A glutamate in the last helix of the target stood out at this site: it was an acid among mostly greasy side chains, so a binder had to offer both oily surface and something polar. The target was an HTH arsR-type domain-containing protein from the FCB group of bacteria; proteins of the ArsR family are typically DNA-binding repressors. Every structure and every binding effect described here was computed, not measured, and whether any of these designs binds is unknown.

Target: MRSVEEQCRILKAIGHPYRMEIILGLKKDGCSVTAIQKKLGIPQPTISHHLMVLKNLGILRNRRVGKKICYCVEMEEIKEILKLLAGD

Starting minibinder: SNESILEFYKNIAKLLLKNGVILPKIAIKLAKGIIKTLKKDGKLDKKQKEIIKLAKEVIEKYEKILKS

Predicted complex (target, then binder):
Amino acid sequence: MRSVEEQCRILKAIGHPYRMEIILGLKKDGCSVTAIQKKLGIPQPTISHHLMVLKNLGILRNRRVGKKICYCVEMEEIKEILKLLAGD
Amino acid sequence: SNESILEFYKNIAKLLLKNGVILPKIAIKLAKGIIKTLKKDGKLDKKQKEIIKLAKEVIEKYEKILKS
Repeated sequence: MRSVEEQCRILKAIGHPYRMEIILGLKKDGCSVTAIQKKLGIPQPTISHHLMVLKNLGILRNRRVGKKICYCVEMEEIKEILKLLAGD
Repeated sequence: SNESILEFYKNIAKLLLKNGVILPKIAIKLAKGIIKTLKKDGKLDKKQKEIIKLAKEVIEKYEKILKS
């Protein structure tokens, strides 16, 4: 289990509105960052920065699919947070 | 394990109470999600009741922020 300090960094990272929308979009629409970027209306360097922050924390994992890089939520703590936010 | 998940919920609630580093609407939604999840099992033990109390405090804190 991650330390409280690591959990704080994770919570701060996802507390950013763009990063939260990225995580929610990846869970809903699969690995497509293009749809999320279009929805947010932000430049590619901006979304690439936020993806890098999330990847470096271990929240996201990327993989190459053909010529594209796809992202998915990897961290189990984030998957649990997404379940909490779904409110089914 | 179940204890590990409960400790995670407790830490989320505590962090939301102390730091206020997340959007108020997301904090409220997280806290409501914790309460709903814990109440699904019906009978609540002492630790689960403590966590629900913390989550209710999160909701009160952030609803106040949204009104100001």

That glutamate was the target's E80. Around it lay the target's Q7, C8, L11 and K12 on one side and I81, L84 and L85 on the other, with G15, P17, M20 and L24 further along. In the starting model, the binder's helix 1 placed F8 and Y9 against the last helix, with Y9 also hydrogen-bonded to E80, and L15 against L11. The loop after it (I22, L23) met G15 and P17. Helix 2 added I26 on M20, and L30 and I34 on L84. Each mutant below was built on the incumbent, the best design up to that point.

## Mutant 1: D45S

This substitution swapped an acid for a small, neutral serine in a loop beyond helix 2. The old D45 had no steady contact with the target. The mutant ranked level with the incumbent, which stayed in place. S45 had no steady contact either, which probably explains the flat result: a surface change this far from the target had little to act on.

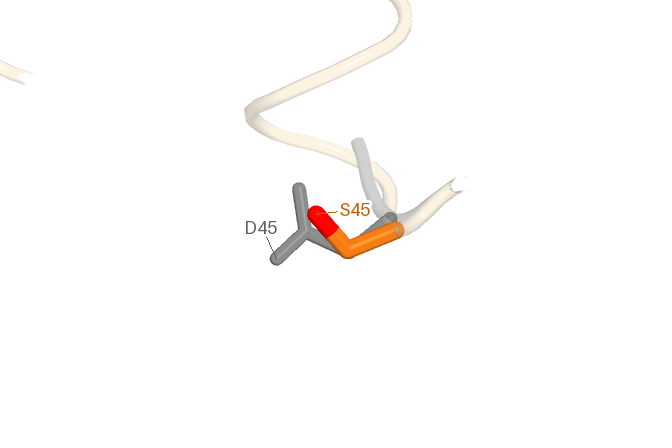
The D45S substitution, old side chain in gray and new one in orange, with no target residue close enough to be drawn. Throughout, dashed lines are the polar contacts of just the one model drawn; the text follows the consensus of the predictions, so the two can differ.

## Mutant 2: L15N

L15 sat in helix 1, its greasy side chain resting on the target's Q7, C8 and L11. The substitution put a polar asparagine there. By the model, the mutant was neither more nor less likely to bind, and the incumbent was kept. N15 still lay against C8 and L11, and its side chain gained a hydrogen bond to the backbone of V4. That bond may have made up for the lost greasy surface.

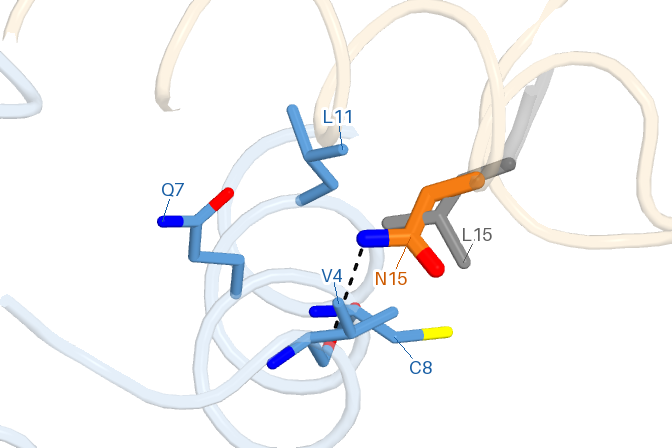
L15N beside the target's V4, Q7, C8 and L11.

## Mutant 3: F8Q and Y9K

Two neighbors in helix 1 changed together. F8 had lain across Q7, E77, E80 and I81; Y9 had rested on E80 and L84 while hydrogen-bonding to E80. The pair was strongly disfavored by the calculation, and the incumbent stayed. Neither Q8 nor K9 could be placed with confidence, so their new contacts are unknown. Losing two aromatic rings from a largely greasy surface is the likely reason, though the mutant cannot say which loss mattered more.

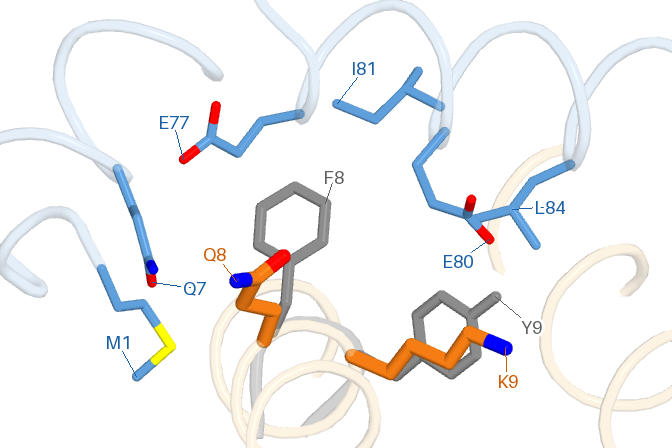
F8Q and Y9K laid onto the earlier pose, with the target's M1, Q7, E77, E80, I81 and L84.

## Mutant 4: N19D and I26W

N19, near the end of helix 1, had no steady contact with the target. I26, in helix 2, rested on M20 alone. The substitutions made the first an acid and the second a large aromatic. Together they outperformed the incumbent in silico, and the double mutant replaced it. W26 kept M20 and reached L24 as well, while D19 still touched nothing steadily. The wider tryptophan probably covered more greasy surface, but this mutant alone could not divide the credit.

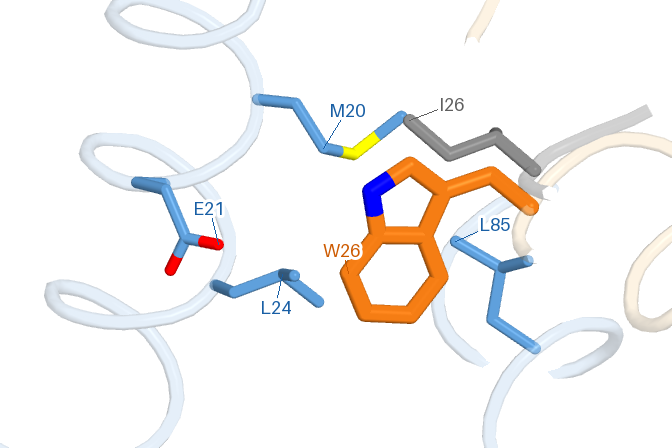
I26W with the target's M20, E21, L24 and L85.

## Mutant 5: W26I

Here W26, which rested on M20 and L24, went back to isoleucine while D19 stayed. The mutant ranked lower than the incumbent, which was retained. I26 held M20 but no longer L24, and the binder's L16 also lost its contact with L11. With D19 unchanged, this comparison tied at least part of the previous gain to W26, most likely through its larger greasy surface.

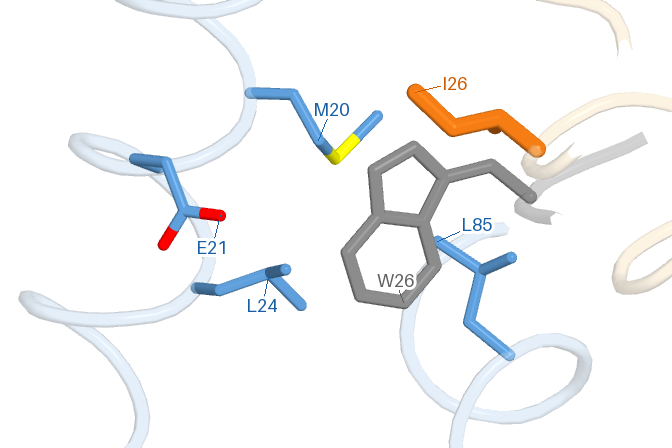
W26I with the target's M20, E21, L24 and L85.

## Mutant 6: I5K

I5, early in helix 1, lay against the target's E80. Lysine replaced its greasy side chain with a long, positively charged one. The calculation put this mutant on a par with the incumbent, and nothing was carried forward. K5 formed a salt bridge with E80, and I12 moved into contact with I81. The attraction between opposite charges may simply have offset the greasy contact given up.

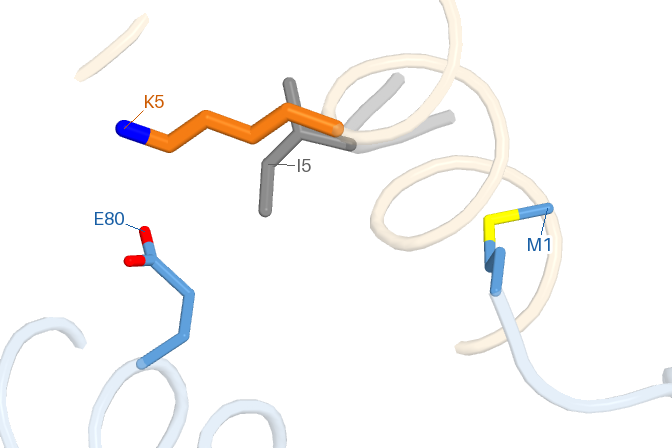
I5K with the target's M1 and E80.

## Mutant 7: V21W

V21, in the loop between the first two helices, rested on the target's L11 and K12. The substitution replaced this small side chain with the largest aromatic. It was computed to be favorable, and W21 joined the incumbent. W21 kept both contacts and added G15. Nearby, D19 now formed a salt bridge with K12, while I5, L16 and L30 each lost a contact. Greater aromatic surface at the loop is the likeliest source of the gain.

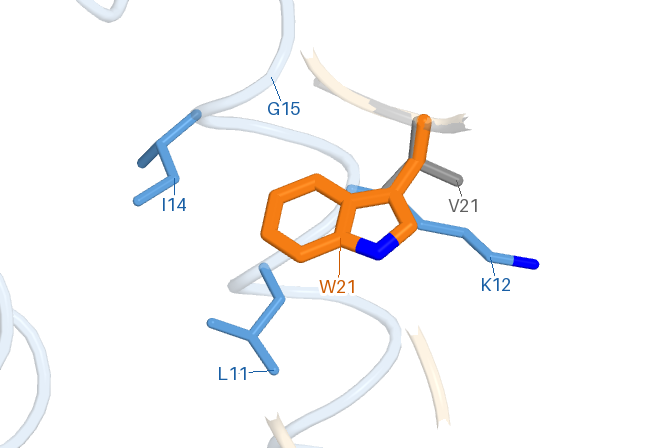
V21W with the target's L11, K12, I14 and G15.

## Mutant 8: I12F

I12, in the middle of helix 1, rested on L11. Phenylalanine is bulkier. The mutant was far less likely to bind, by the model, so the incumbent stood. F12 did gain I81 beside L11, but S4 and F8 both lost M1, and F8 also lost Q7. The extra bulk may have disturbed its neighbors' packing, costing more than the new contact returned.

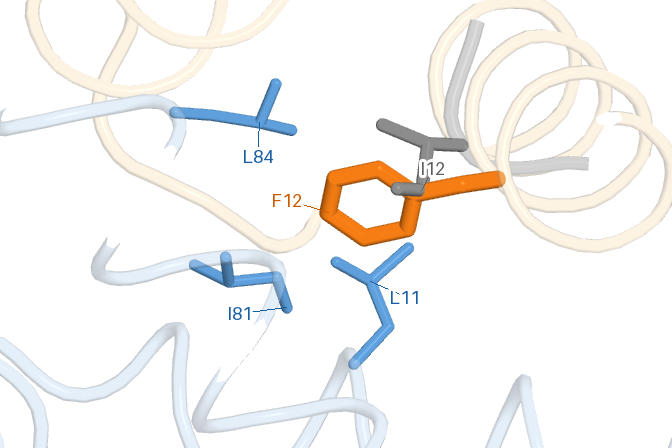
I12F with the target's L11, I81 and L84.

## Mutant 9: L23P

L23, in the same loop as W21, had no steady contact in the incumbent, although it had met P17 in the starting design. Proline stiffens the backbone. The mutant underperformed the incumbent in silico and was set aside. P23 only grazed G15, and its neighbor I22 lost M20. The contacts explain little of this by themselves; a less adaptable loop is one possible cause.

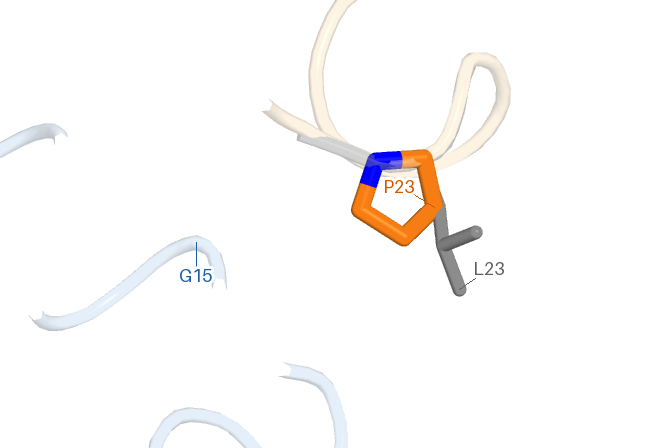
L23P with the target's G15.

## Mutant 10: I22L

I22, next door, lay on the target's G15 and M20. Leucine is the same size, with its branch moved. The two designs ranked about equal, and the incumbent was unchanged. L22 touched I14, G15 and M20 only lightly, while L30 regained I81. Swapping one greasy side chain for another of equal size probably left the overall balance alone.

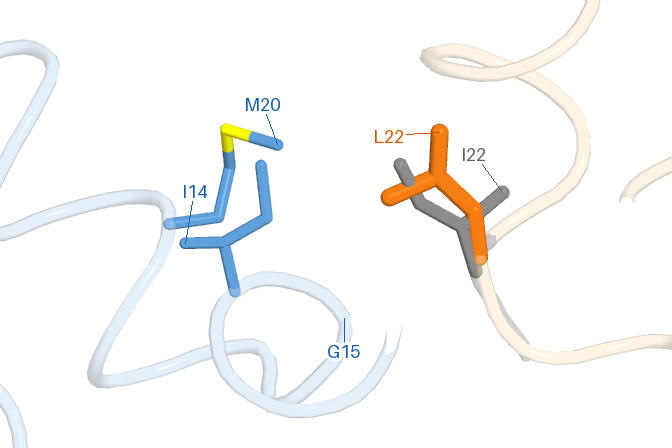
I22L with the target's I14, G15 and M20.

## Mutant 11: F8L and W21V

This mutant shrank two aromatics at once. F8 touched M1, Q7, L11, E77, E80 and I81; W21 rested on L11, K12 and G15. It ranked much lower than the incumbent, which remained. L8 kept only L11 and E77, V21 held nothing steadily, and the whole pose shifted. Lost aromatic surface is the likely reason, but the joint change and the shift prevent a clean split between the two positions.

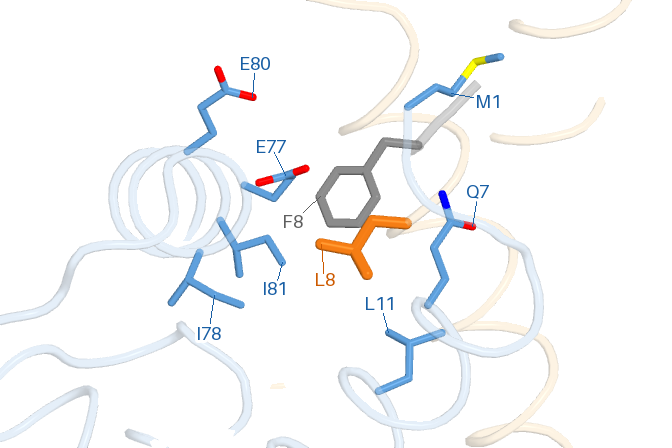
F8L with the target's M1, Q7, L11, E77, I78, E80 and I81.

## Mutant 12: W21Y

At the same loop position, W21 on L11, K12 and G15 gave way to tyrosine, a smaller aromatic with a hydroxyl. The calculation favored neither version, so W21 stayed. Y21 kept L11 and K12 and exchanged G15 for C8. The salt bridge between D19 and K12 disappeared without a visible penalty. Tyrosine, still a broad aromatic, was apparently large enough to serve here.

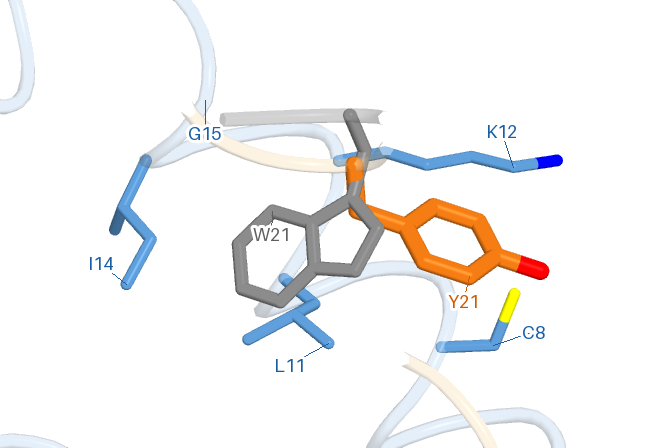
W21Y with the target's C8, L11, K12, I14 and G15.

## Mutant 13: I5K and I12F

Two substitutions already seen singly were combined. I5 lightly touched M1 and E80, and I12 rested on L11. The pair was disfavored by the calculation, and the incumbent held. K5 again formed a salt bridge with E80, and F12 reached I81 and L84 as well as L11. Yet S4 and F8 lost M1, and F8 lost E80. Bulk at position 12 probably disturbed the neighbors again, with the added charge not enough to compensate.

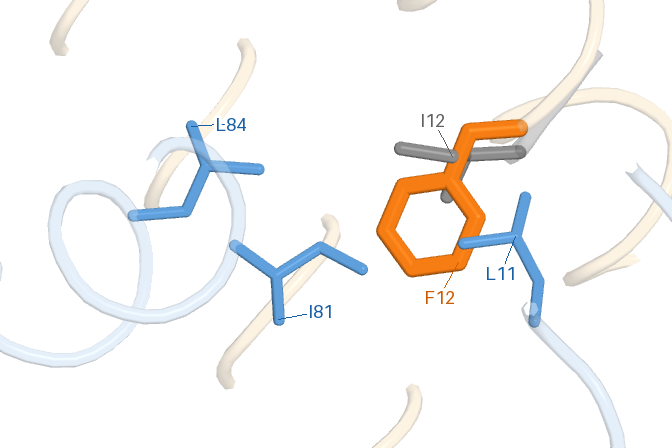
I12F, from the double mutant, with the target's L11, I81 and L84.

## Mutant 14: I5L

This time I5, with its light touch on M1 and E80, became leucine, another greasy side chain of equal size. No real difference was computed, and I5 was kept. L5 lay against E80, W26 picked up P17 and E21, and F8 lost L11. These small exchanges probably cancelled out.

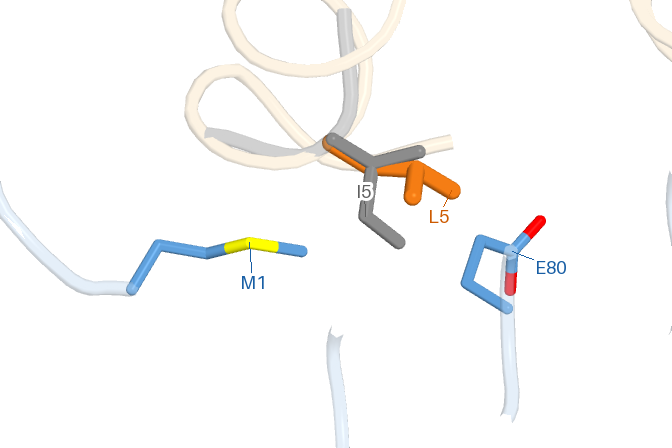
I5L with the target's M1 and E80.

## Mutant 15: L15F

L15 now rested on C8, L11 and K12. Phenylalanine made this greasy side chain larger and aromatic. The mutant was more likely to bind, by the model, and became the incumbent. F15 touched the same three residues. Around it, W21 moved from L11 onto I14 and M20, and I22 gained P17, while the salt bridge between D19 and K12 was lost. The broader ring may have filled the space against L11 better, though its own list of contacts did not grow.

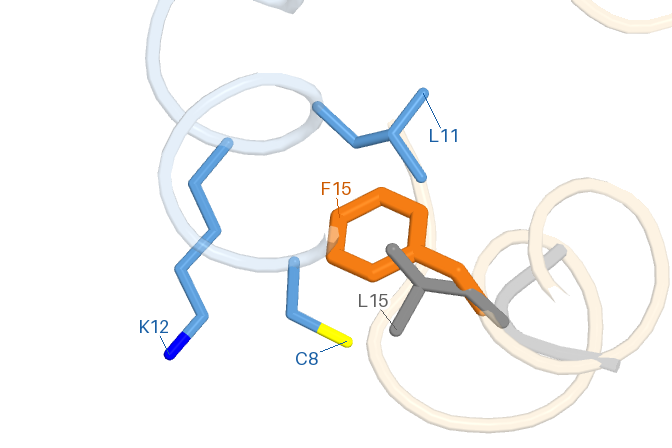
L15F with the target's C8, L11 and K12.

## Mutant 16: I12M and F15Y

I12 lay on L11, and F15 on C8, L11 and K12. The substitutions brought in a flexible, greasy methionine and a ring carrying a hydroxyl. The double mutant ranked even with the incumbent, which was kept. M12 added I81 to L11, Y15 held the same three residues as F15, and L23 gained H16. Both changes kept greasy or aromatic surface in place, which may be why little moved.

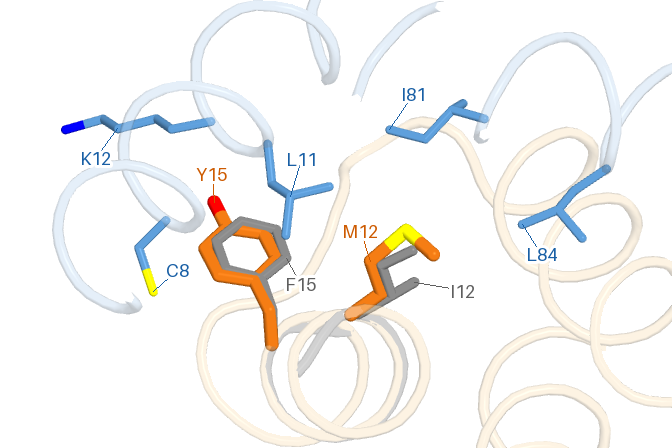
I12M and F15Y with the target's C8, L11, K12, I81 and L84.

## The final design and what this target wants

The best design was therefore the one carrying L15F, N19D, V21W and I26W, and it was predicted to bind far better than the start.

Final design: SNESILEFYKNIAKFLLKDGWILPKWAIKLAKGIIKTLKKDGKLDKKQKEIIKLAKEVIEKYEKILKS

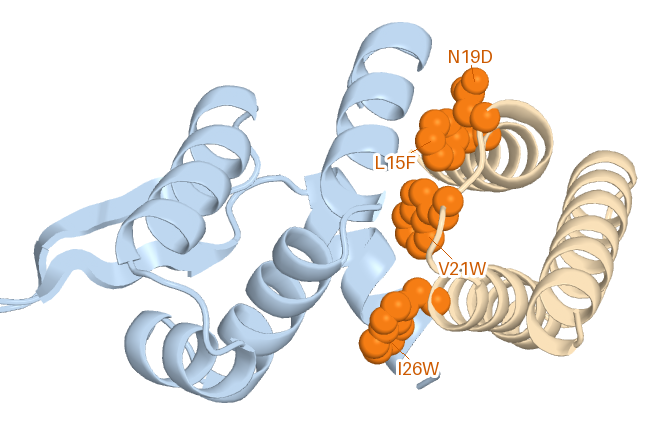
The whole final complex, target in pale blue and binder in pale orange, with the side chains that differ from the start as orange spheres.

The predictions favored broad aromatic surface at three binder positions. Position 26 wanted tryptophan over M20 and L24. Position 21 wanted tryptophan or tyrosine near L11 and G15. Position 15 did best with phenylalanine on C8, L11 and K12, and tyrosine seemed to serve as well, though it was tried only alongside I12M.

F8 and Y9 appeared to anchor helix 1 against the target's last helix, Y9 also meeting E80 with a hydrogen bond. Polar replacements of both together, or a smaller F8 paired with a smaller W21, were heavily penalized, so aromatics look safest there, although neither position was tested alone.

Position 12 accepted isoleucine, and apparently methionine, but phenylalanine is best avoided. Position 5 was tolerant: isoleucine, leucine and a lysine facing E80 all ranked alike. In the loop, I22 could become leucine, while proline at 23 was unfavorable. The D19 to K12 salt bridge came and went without tracking the ranking, and N19D was never tested alone, so its value remains open. L30, I34 and K36, which meet I81, L84, L85 and the backbone of G87, were never varied; keeping them is the cautious choice.